The binder covered a long, largely helical face of the target, a DUF6752 domain-containing protein from Actinomycetes, on which aliphatic side chains were interspersed with charged and polar ones. All structures and binding effects described here were inferred by computation, not observed in experiments.

Target sequence, possibly one domain of the protein: MKTTARKLLGQGAITNLQERVAALEDDVEELRRQNLRLAEIADVVQELLVPLASRDQERVDAALKSFPGSV

Starting sequence of the 85-residue, two-helix minibinder: MRRMRRRIRRILRRRDRGPRRIKRSVEETRREARRLRDDVNNDGGDDDMIAQIDDLLSILDTYSGALRQAGYIINGVASLNRQLP

Folding the sequences together gives this model.
């Protein structure tokens, strides 16, 4: 009784765990791609500021803040 | 200036668009991985599964650091912009 029920329960539980690990790997891989995309965006923001840069404050004003100003 | 600001806004919008599962926080995925690790220990999973989960947790910590650095760059620029007239 215990041995047979434990075996069946153990196989189903292990398969469930294996599927969850595989799903987690897929999620982590997708986060990897988005993390790289975010790093690329930050890199582009920095590069757009360099041509304007004699000052960091002007970089902030010109490039990233979505101010409604026309400057 | 107007053209550069529009281009930056377009780039940022692409990053934050839609109900994609990738917009799910790294923290939520880390919590699921830790919960799964506990379940593997409790339900008799093997050491290979634990090693896989631990490897994924280590990778997620790296992503948390990279996200934080990108956030510092963006927020730092916005903060400096606030100090200008």
């Amino acid at each position: 009784m215990k041995t047979t029920a434990r075996k069946l329960l153990g196989q189903g539980a292990i398969t469930n765990l294996q599927e969850r690990v595989a799903a987690l790997e897929d999620d982590v891989e997708e986060l990897r791609r988005q993390n790289l995309r975010l790093a690329e965006i930050a890199d582009v923001v920095q590069e757009l500021l360099v041509p304007l840069a004699s000052r960091d404050q002007e970089r902030v004003d010109a490039a990233l803040k979505s101010f409604p100003g026309s400057v | 200036m107007r053209r550069m600001r529009r281009r930056i806004r377009r780039i940022l919008r692409r990053r934050d668009r839609g109900p994609r599962r990738i917009k799910r926080s790294v923290e939520e995925t880390r919590r699921e991985a830790r919960r799964l690790r506990d379940d593997v220990n409790n339900d008799g999973g093997d050491d290979d599964m634990i090693a896989q989960i631990d490897d994924l947790l280590s990778i997620l910590d790296t992503y948390s650091g990279a996200l934080r650095q990108a956030g510092y760059i963006i927020n730092g620029v916005a903060s400096l912009n606030r100090q200008l007239p």

Each step introduced mutations into the template, the best design up to that point, and was judged against it. Mutations always refer to the binder. The starting design had no reliably predicted position on the target.

Step 1 introduced p.Ala33Ser in the first helix, where no contacts could be assigned to the alanine. The mutation was predicted to be neutral and was not kept. With the added hydroxyl, the binder's placement remained uncertain.

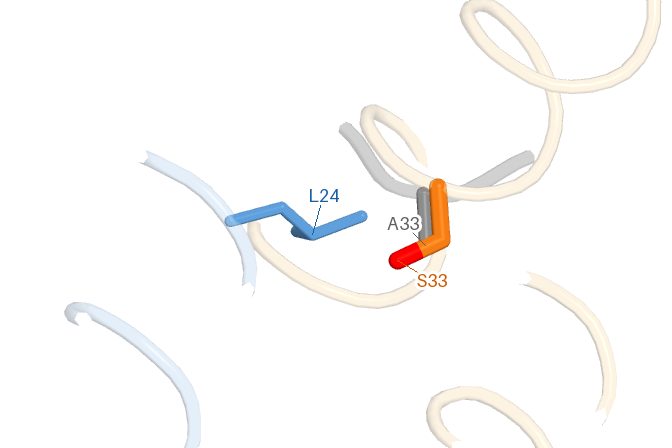
Overlay of p.Ala33Ser near target Leu24, with the old side chain gray, the new one orange and the target residue blue. In every panel, a dashed line is a polar contact in that particular model; a bond that most other predictions lack is treated as absent in the text.

Step 2 tested p.Tyr63Leu in the second helix, likewise at a residue with no assignable partners. The variant ranked about level with the template, which stayed. Exchanging the ring for an aliphatic side chain did not settle the binding mode.

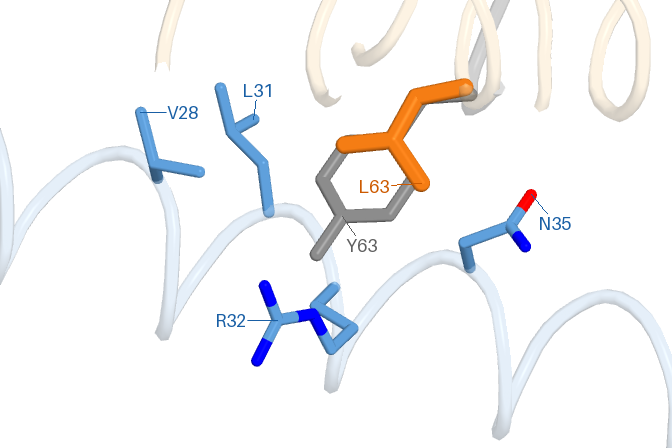
Overlay of p.Tyr63Leu beside target Val28, Leu31, Arg32 and Asn35.

Step 3 combined p.Ile8Tyr in the first helix with p.Gln52Met in the second; neither original residue had defined contacts. Predicted binding was essentially unchanged, and neither mutation was retained. The complex was still too uncertain to interpret.

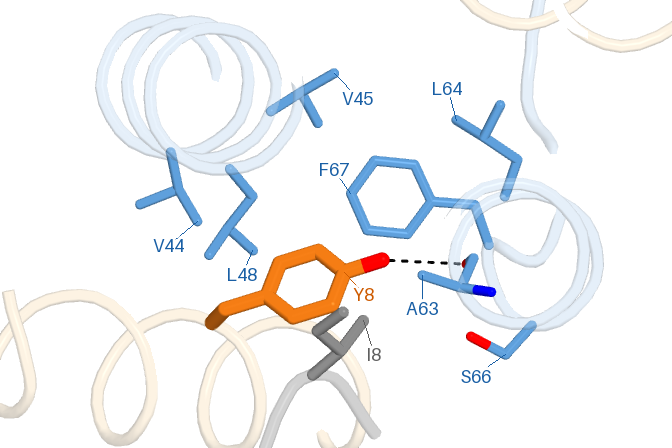
The p.Ile8Tyr site, with target residues including Val45, Leu48, Leu64 and Phe67.

In step 4, p.Gly18Met and p.Pro19Arg replaced first-helix neighbors that had no assignable partners. The modelled interaction became far stronger, and this variant became the template. The binder now took a defined position, with Met18 against target Ile41 and Arg19 against target Leu38. Glycine is flexible and proline lacks a backbone hydrogen-bond donor, so replacing them probably steadied the helix while supplying long side chains for a nonpolar patch. Their separate contributions were not resolved.

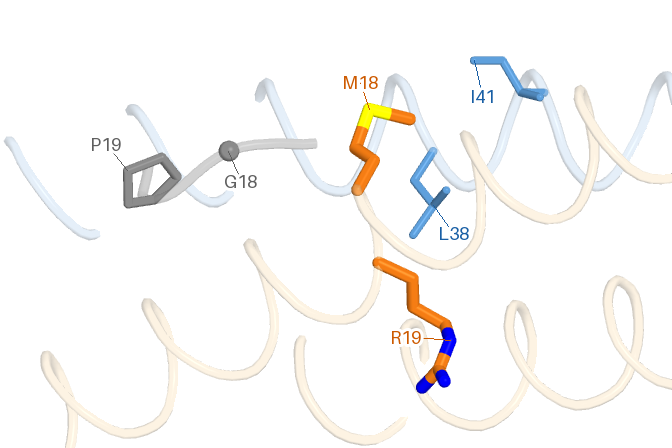
Overlay of p.Gly18Met and p.Pro19Arg with target Leu38 and Ile41.

Step 5 made p.Gly76Arg and p.Leu80Val in the second helix, where neither residue had touched the target consistently. The pair was predicted to be beneficial and was carried forward. Val80 nestled against target Leu49, Leu52 and Ala53, whereas Arg76 only grazed Leu49. Binder Ile11 and Val77 also gained contacts with target Phe67 and Leu48, respectively. The smaller valine may have fitted this patch better, and removing glycine may have stiffened the helix.

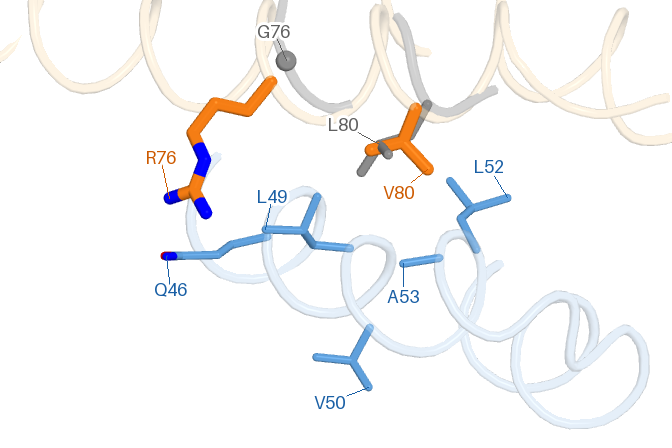
The p.Leu80Val and p.Gly76Arg sites, with target Gln46, Leu49, Val50, Leu52 and Ala53.

Step 6 applied p.Val26Met and p.Val40Arg to first-helix valines resting on target Leu31 and Leu17, respectively. Predicted binding was far weaker, and both mutations were dropped. The binder could no longer be placed reliably. A longer side chain at 26, a charge facing leucine at 40, or both may have disrupted the close fit between helices.

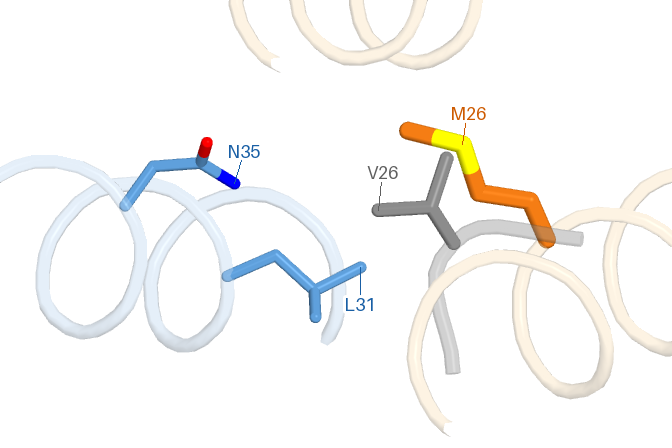
The p.Val26Met variant superposed on the earlier pose, near target Leu31 and Asn35.

Step 7 paired p.Arg21Ser with p.Asp43Val in the first helix. Arg21 had no persistent partner, and Asp43 lightly brushed target Ile14 and Leu17. The mutations were predicted to be tolerated, without a gain that would change the template. Ser21 stayed unengaged and Val43 leaned on Leu17, a peripheral nonpolar contact that apparently added little.

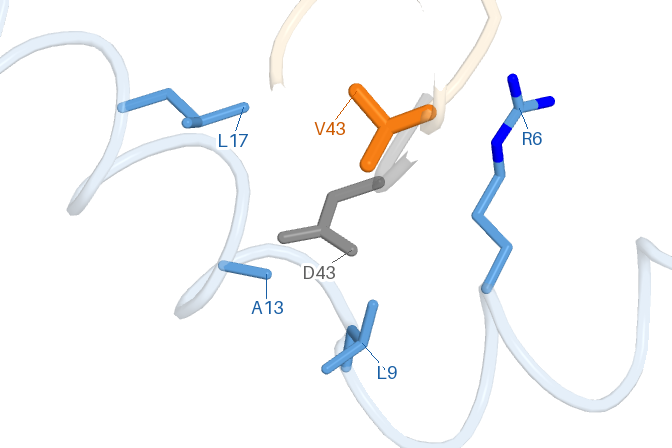
The p.Asp43Val site, with target Arg6, Leu9, Ala13 and Leu17.

Step 8 introduced p.Ile11Gln and p.Met18Arg in the first helix, where Ile11 had contacted target Phe67 and Met18 had covered target Arg37, Leu38 and Ile41. The variant ranked lower and was set aside. The binder shifted, with Gln11 meeting target Leu48, and contacts to target Val60 and Leu64 were lost. Arg18 still reached Ile41 but lay close to the positively charged Arg37. Charge repulsion and the loss of a hydrophobic partner for Phe67 were both plausible causes.

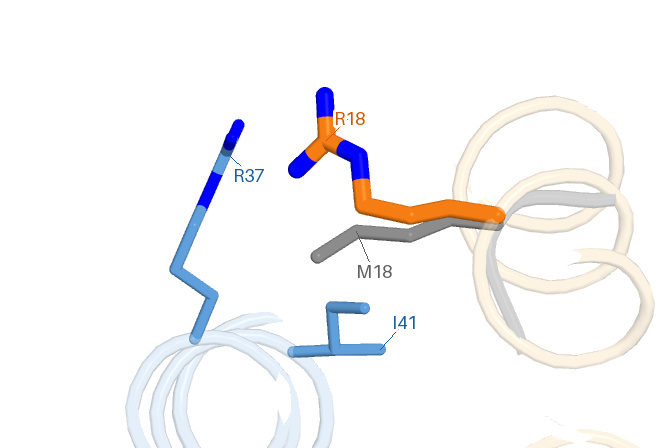
Overlay of p.Met18Arg with target Arg37 and Ile41.

In step 9, p.Ile22Thr altered a first-helix contact with target Gln34 and Leu38, and p.Met49Tyr a second-helix contact with target Leu17, Gln18 and Val21. The modelled interaction weakened, so the template stood. Thr22 and Tyr49 formed hydrogen bonds to Gln34 and Gln18, respectively, but Tyr49 did not reach Leu17, and binder Ala70 and Ile73 parted from target Leu38 and Ala42. The polar bonds seemingly did not repay the reduced hydrophobic packing.

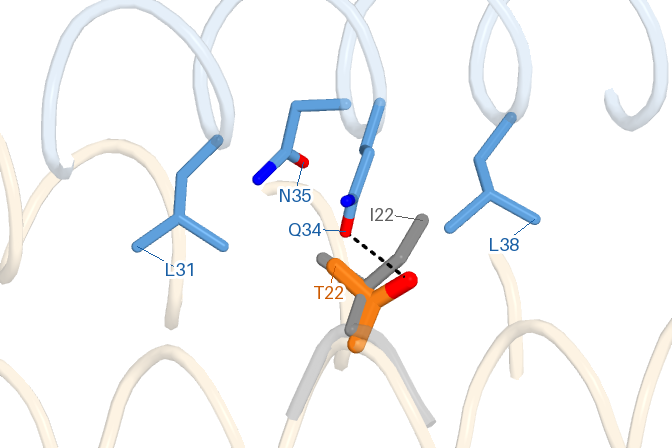
The p.Ile22Thr site, with target Leu31, Gln34, Asn35 and Leu38.

Step 10 combined p.Ile22Asn, at the same Gln34 and Leu38 contact, with p.Val40Ile, opposite target Leu17. This pair was predicted to be deleterious and was discarded. Ile40 preserved its contact, while Asn22 only skimmed its partners. Together with step 9, this suggested a preference for a hydrophobic residue at 22, although neither step changed that position alone.

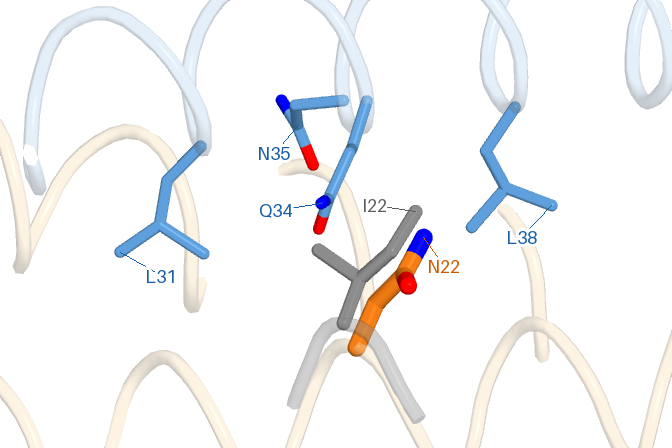
The p.Ile22Asn site, with target Leu31, Gln34, Asn35 and Leu38.

Step 11 tested p.Ala66Val and the reversion p.Val80Leu in the second helix. Ala66 had grazed target Asn35, and Val80 had sat against target Leu49, Leu52 and Ala53. Weaker predicted binding left the template in place. Val66 remained marginal, but Leu80 moved to target Arg59 and Ala63, and the first helix lost contacts with target Val60, Leu64 and Phe67. As in step 5, leucine seemed to fit the valine's site poorly, though an effect of Val66 could not be excluded.

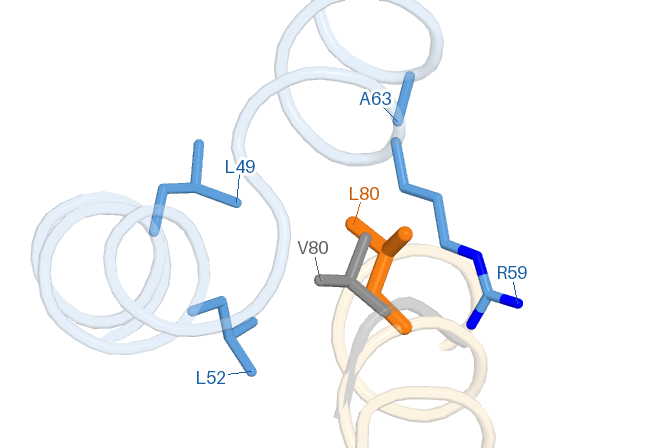
Overlay of p.Val80Leu with target Leu49, Leu52, Arg59 and Ala63.

Step 12 made p.Arg15Thr at a first-helix residue lying against target Ile41. The mutation was predicted to be advantageous and entered the template. Thr15 kept that contact, binder Arg76 settled onto target Leu49, and binder Ile8 left target Leu64. A compact, uncharged residue may have suited this nonpolar surface, but the contacts alone did not clearly explain the gain.

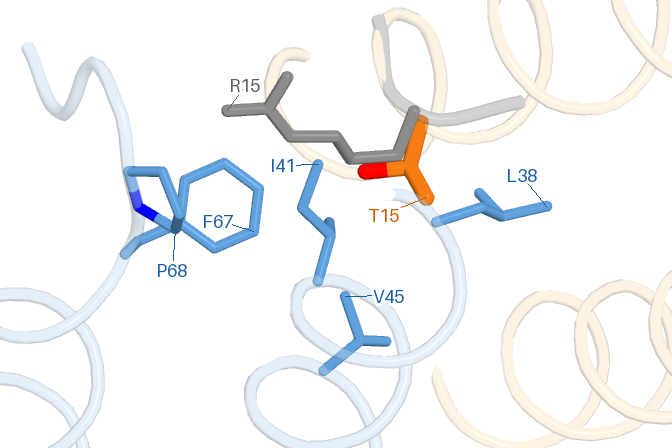
The p.Arg15Thr site, with target Leu38, Ile41, Val45, Phe67 and Pro68.

Step 13 introduced p.Val26Gln and p.Leu36Asp in the first helix, where Val26 had met target Leu31 and Leu36 had met target Arg20 and Val21. The variant ranked far lower and was rejected. The binder adopted a different pose, with Gln26 lacking a stable partner and Asp36 just reaching target Ala13 and Leu17. Burying polar and charged groups at these nonpolar sites was probably too costly.

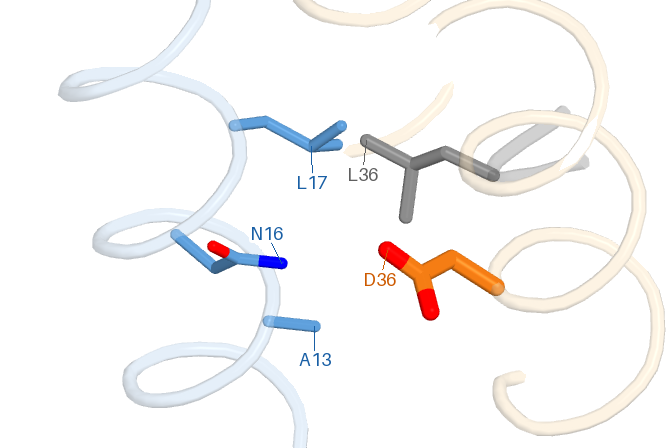
Overlay of p.Leu36Asp with target Ala13, Asn16 and Leu17.

Step 14 joined p.Ile11Met to p.Tyr63Ser. Ile11 had touched target Phe67, while Tyr63 had spanned target Val28, Leu31, Arg32 and Asn35 and hydrogen-bonded to the Val28 backbone. The modelled interaction was about as strong as before, and the template was retained. Met11 reached target Val45 and Leu48 as well as Phe67, Ser63 hydrogen-bonded to Asn35, and binder Arg7 gained a salt bridge to target Asp61. These gains may have offset the missing ring, or the ring may have contributed little.

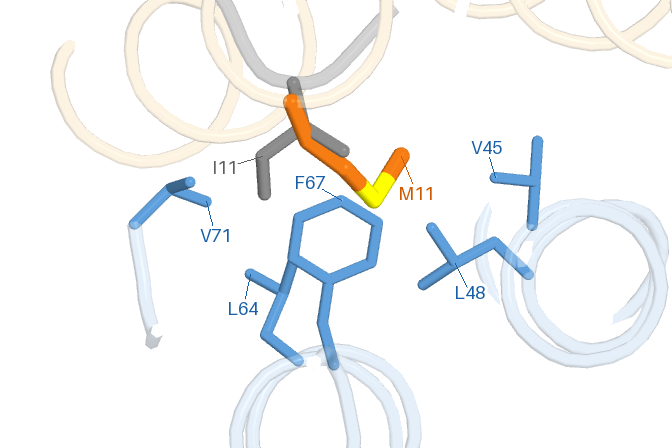
The p.Ile11Met site, with target Val45, Leu48, Leu64, Phe67 and Val71.

Step 15 placed p.Arg7Met and p.Thr15Trp in the first helix. Arg7 had contacted target Leu64 and hydrogen-bonded to the backbone of target Val71, and Thr15 had touched target Ile41. The combination was predicted to be damaging and was not kept. Met7 lost the hydrogen bond and scarcely reached Leu64. Trp15 spread over target Leu38, Ile41, Ala42 and Val45, while binder Ile73 lost Val45. Either crowding by the indole or the lost arginine contacts could have been responsible.

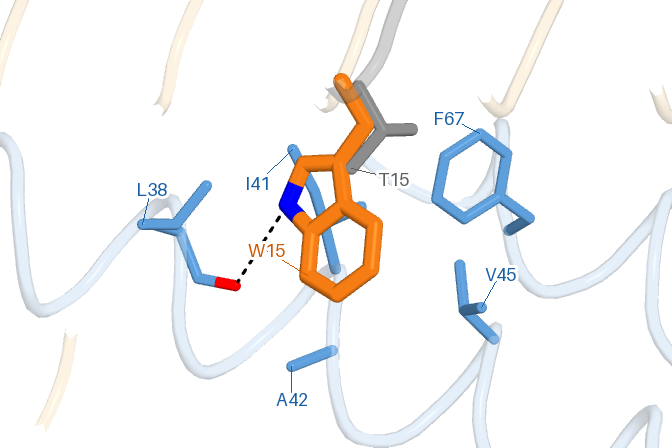
The p.Thr15Trp site, with target Leu38, Ile41, Ala42, Val45 and Phe67.

Step 16 revisited p.Tyr63Leu, at the tyrosine spanning target Val28 to Asn35, alongside p.Pro85Ala, at the terminal residue touching target Arg55. Predicted binding hardly moved, and neither mutation was adopted. Leu63 retained target Leu31, Arg32 and Asn35, with a backbone hydrogen bond to Asn35, and Ala85 had no lasting contact. The tyrosine's hydrogen bond and the terminal contact thus appeared dispensable.

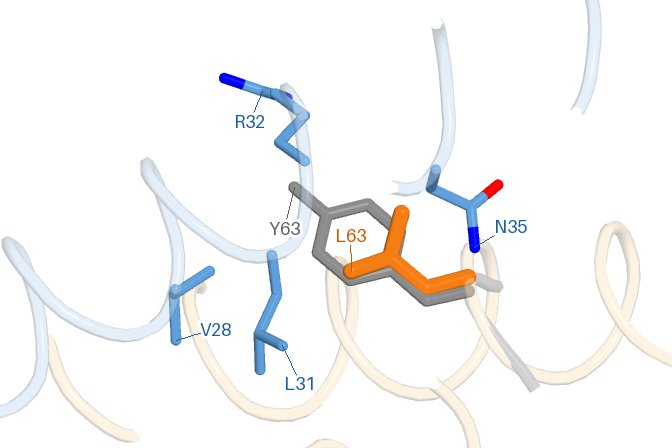
The p.Tyr63Leu site, with target Val28, Leu31, Arg32 and Asn35.

Step 17 made p.Gly44Tyr in the loop between the helices, where glycine had brushed target Ile14. The mutation was predicted to be neutral and was left out. Tyr44 lay against target Arg6, but binder Met49 and Pro85 lost target Val21 and Arg55, respectively, perhaps cancelling any benefit.

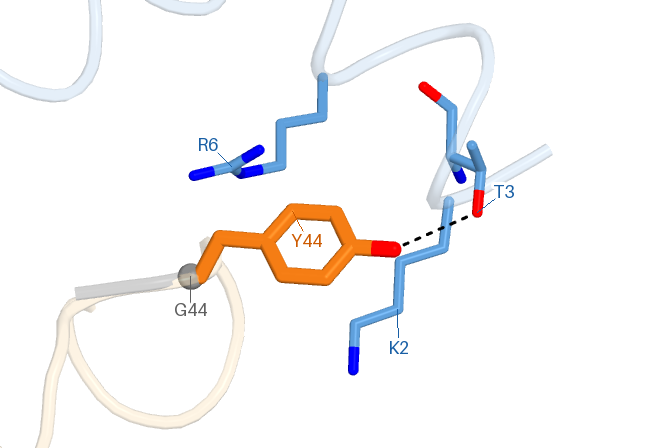
The p.Gly44Tyr site, with target Lys2, Thr3 and Arg6.

In step 18, p.Met49His replaced the second-helix methionine covering target Leu17, Gln18 and Val21. The variant ranked alongside the template and did not replace it. His49 kept only Gln18, while binder Asp43 closed onto Leu17. The methionine's broader contact therefore seemed inessential.

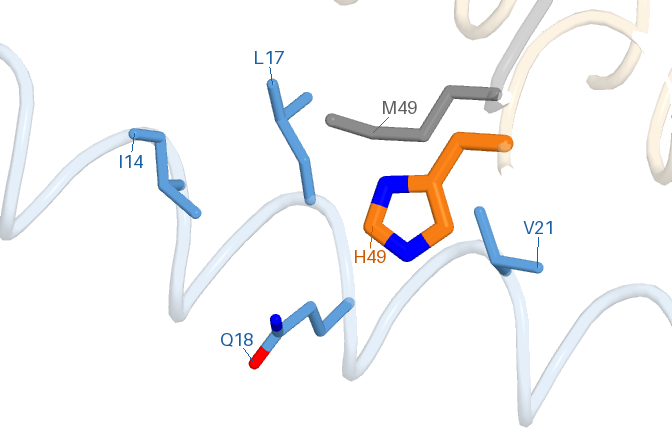
The p.Met49His site, with target Ile14, Leu17, Gln18 and Val21.

The best design overall was the template from step 12, carrying p.Arg15Thr, p.Gly18Met, p.Pro19Arg, p.Gly76Arg and p.Leu80Val. It ranked far higher than the start, and its interface was predicted with confidence.

Final sequence: MRRMRRRIRRILRRTDRMRRRIKRSVEETRREARRLRDDVNNDGGDDDMIAQIDDLLSILDTYSGALRQAGYIINRVASVNRQLP

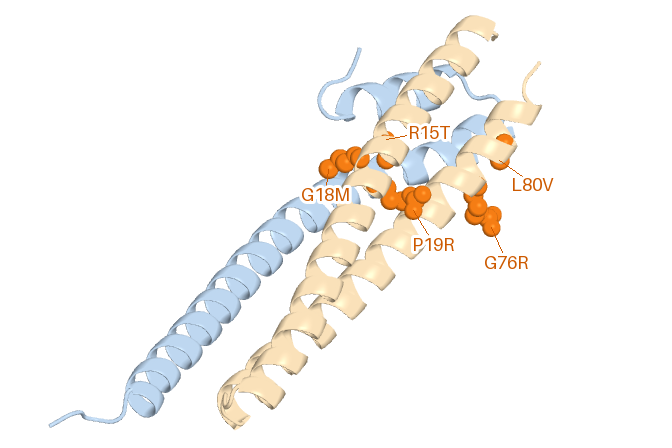
The final complex, with the target pale blue, the binder pale orange and side chains differing from the start as orange spheres.

For this target, the predictions favored two continuous helices presenting a long hydrophobic face. At its center, they favored the helix-compatible binder pair Met18 and Arg19 over target Leu38 and Ile41, flanked by a compact threonine at 15 and a hydrophobic residue at 22. Toward one end, they favored a small branched side chain at binder position 80 against target Leu49, Leu52 and Ala53, accompanied by Arg76. Toward the other, they favored aliphatic residues at binder positions 26, 36 and 40, facing target Leu31, Val21 and Leu17, respectively. Except at position 15, these preferences rested on paired mutations. Binder positions 43, 44, 49, 63 and 85 were more permissive.

The predictions disfavored glycine and proline within the first helix, polar replacements at 22, 26, 36 and 40, positive charge at 18 beside target Arg37, and bulkier residues at 15, 26 and 80. Extra contacts or hydrogen bonds did not by themselves strengthen predicted binding, which appeared to depend more on preserving the nonpolar fit along both helices.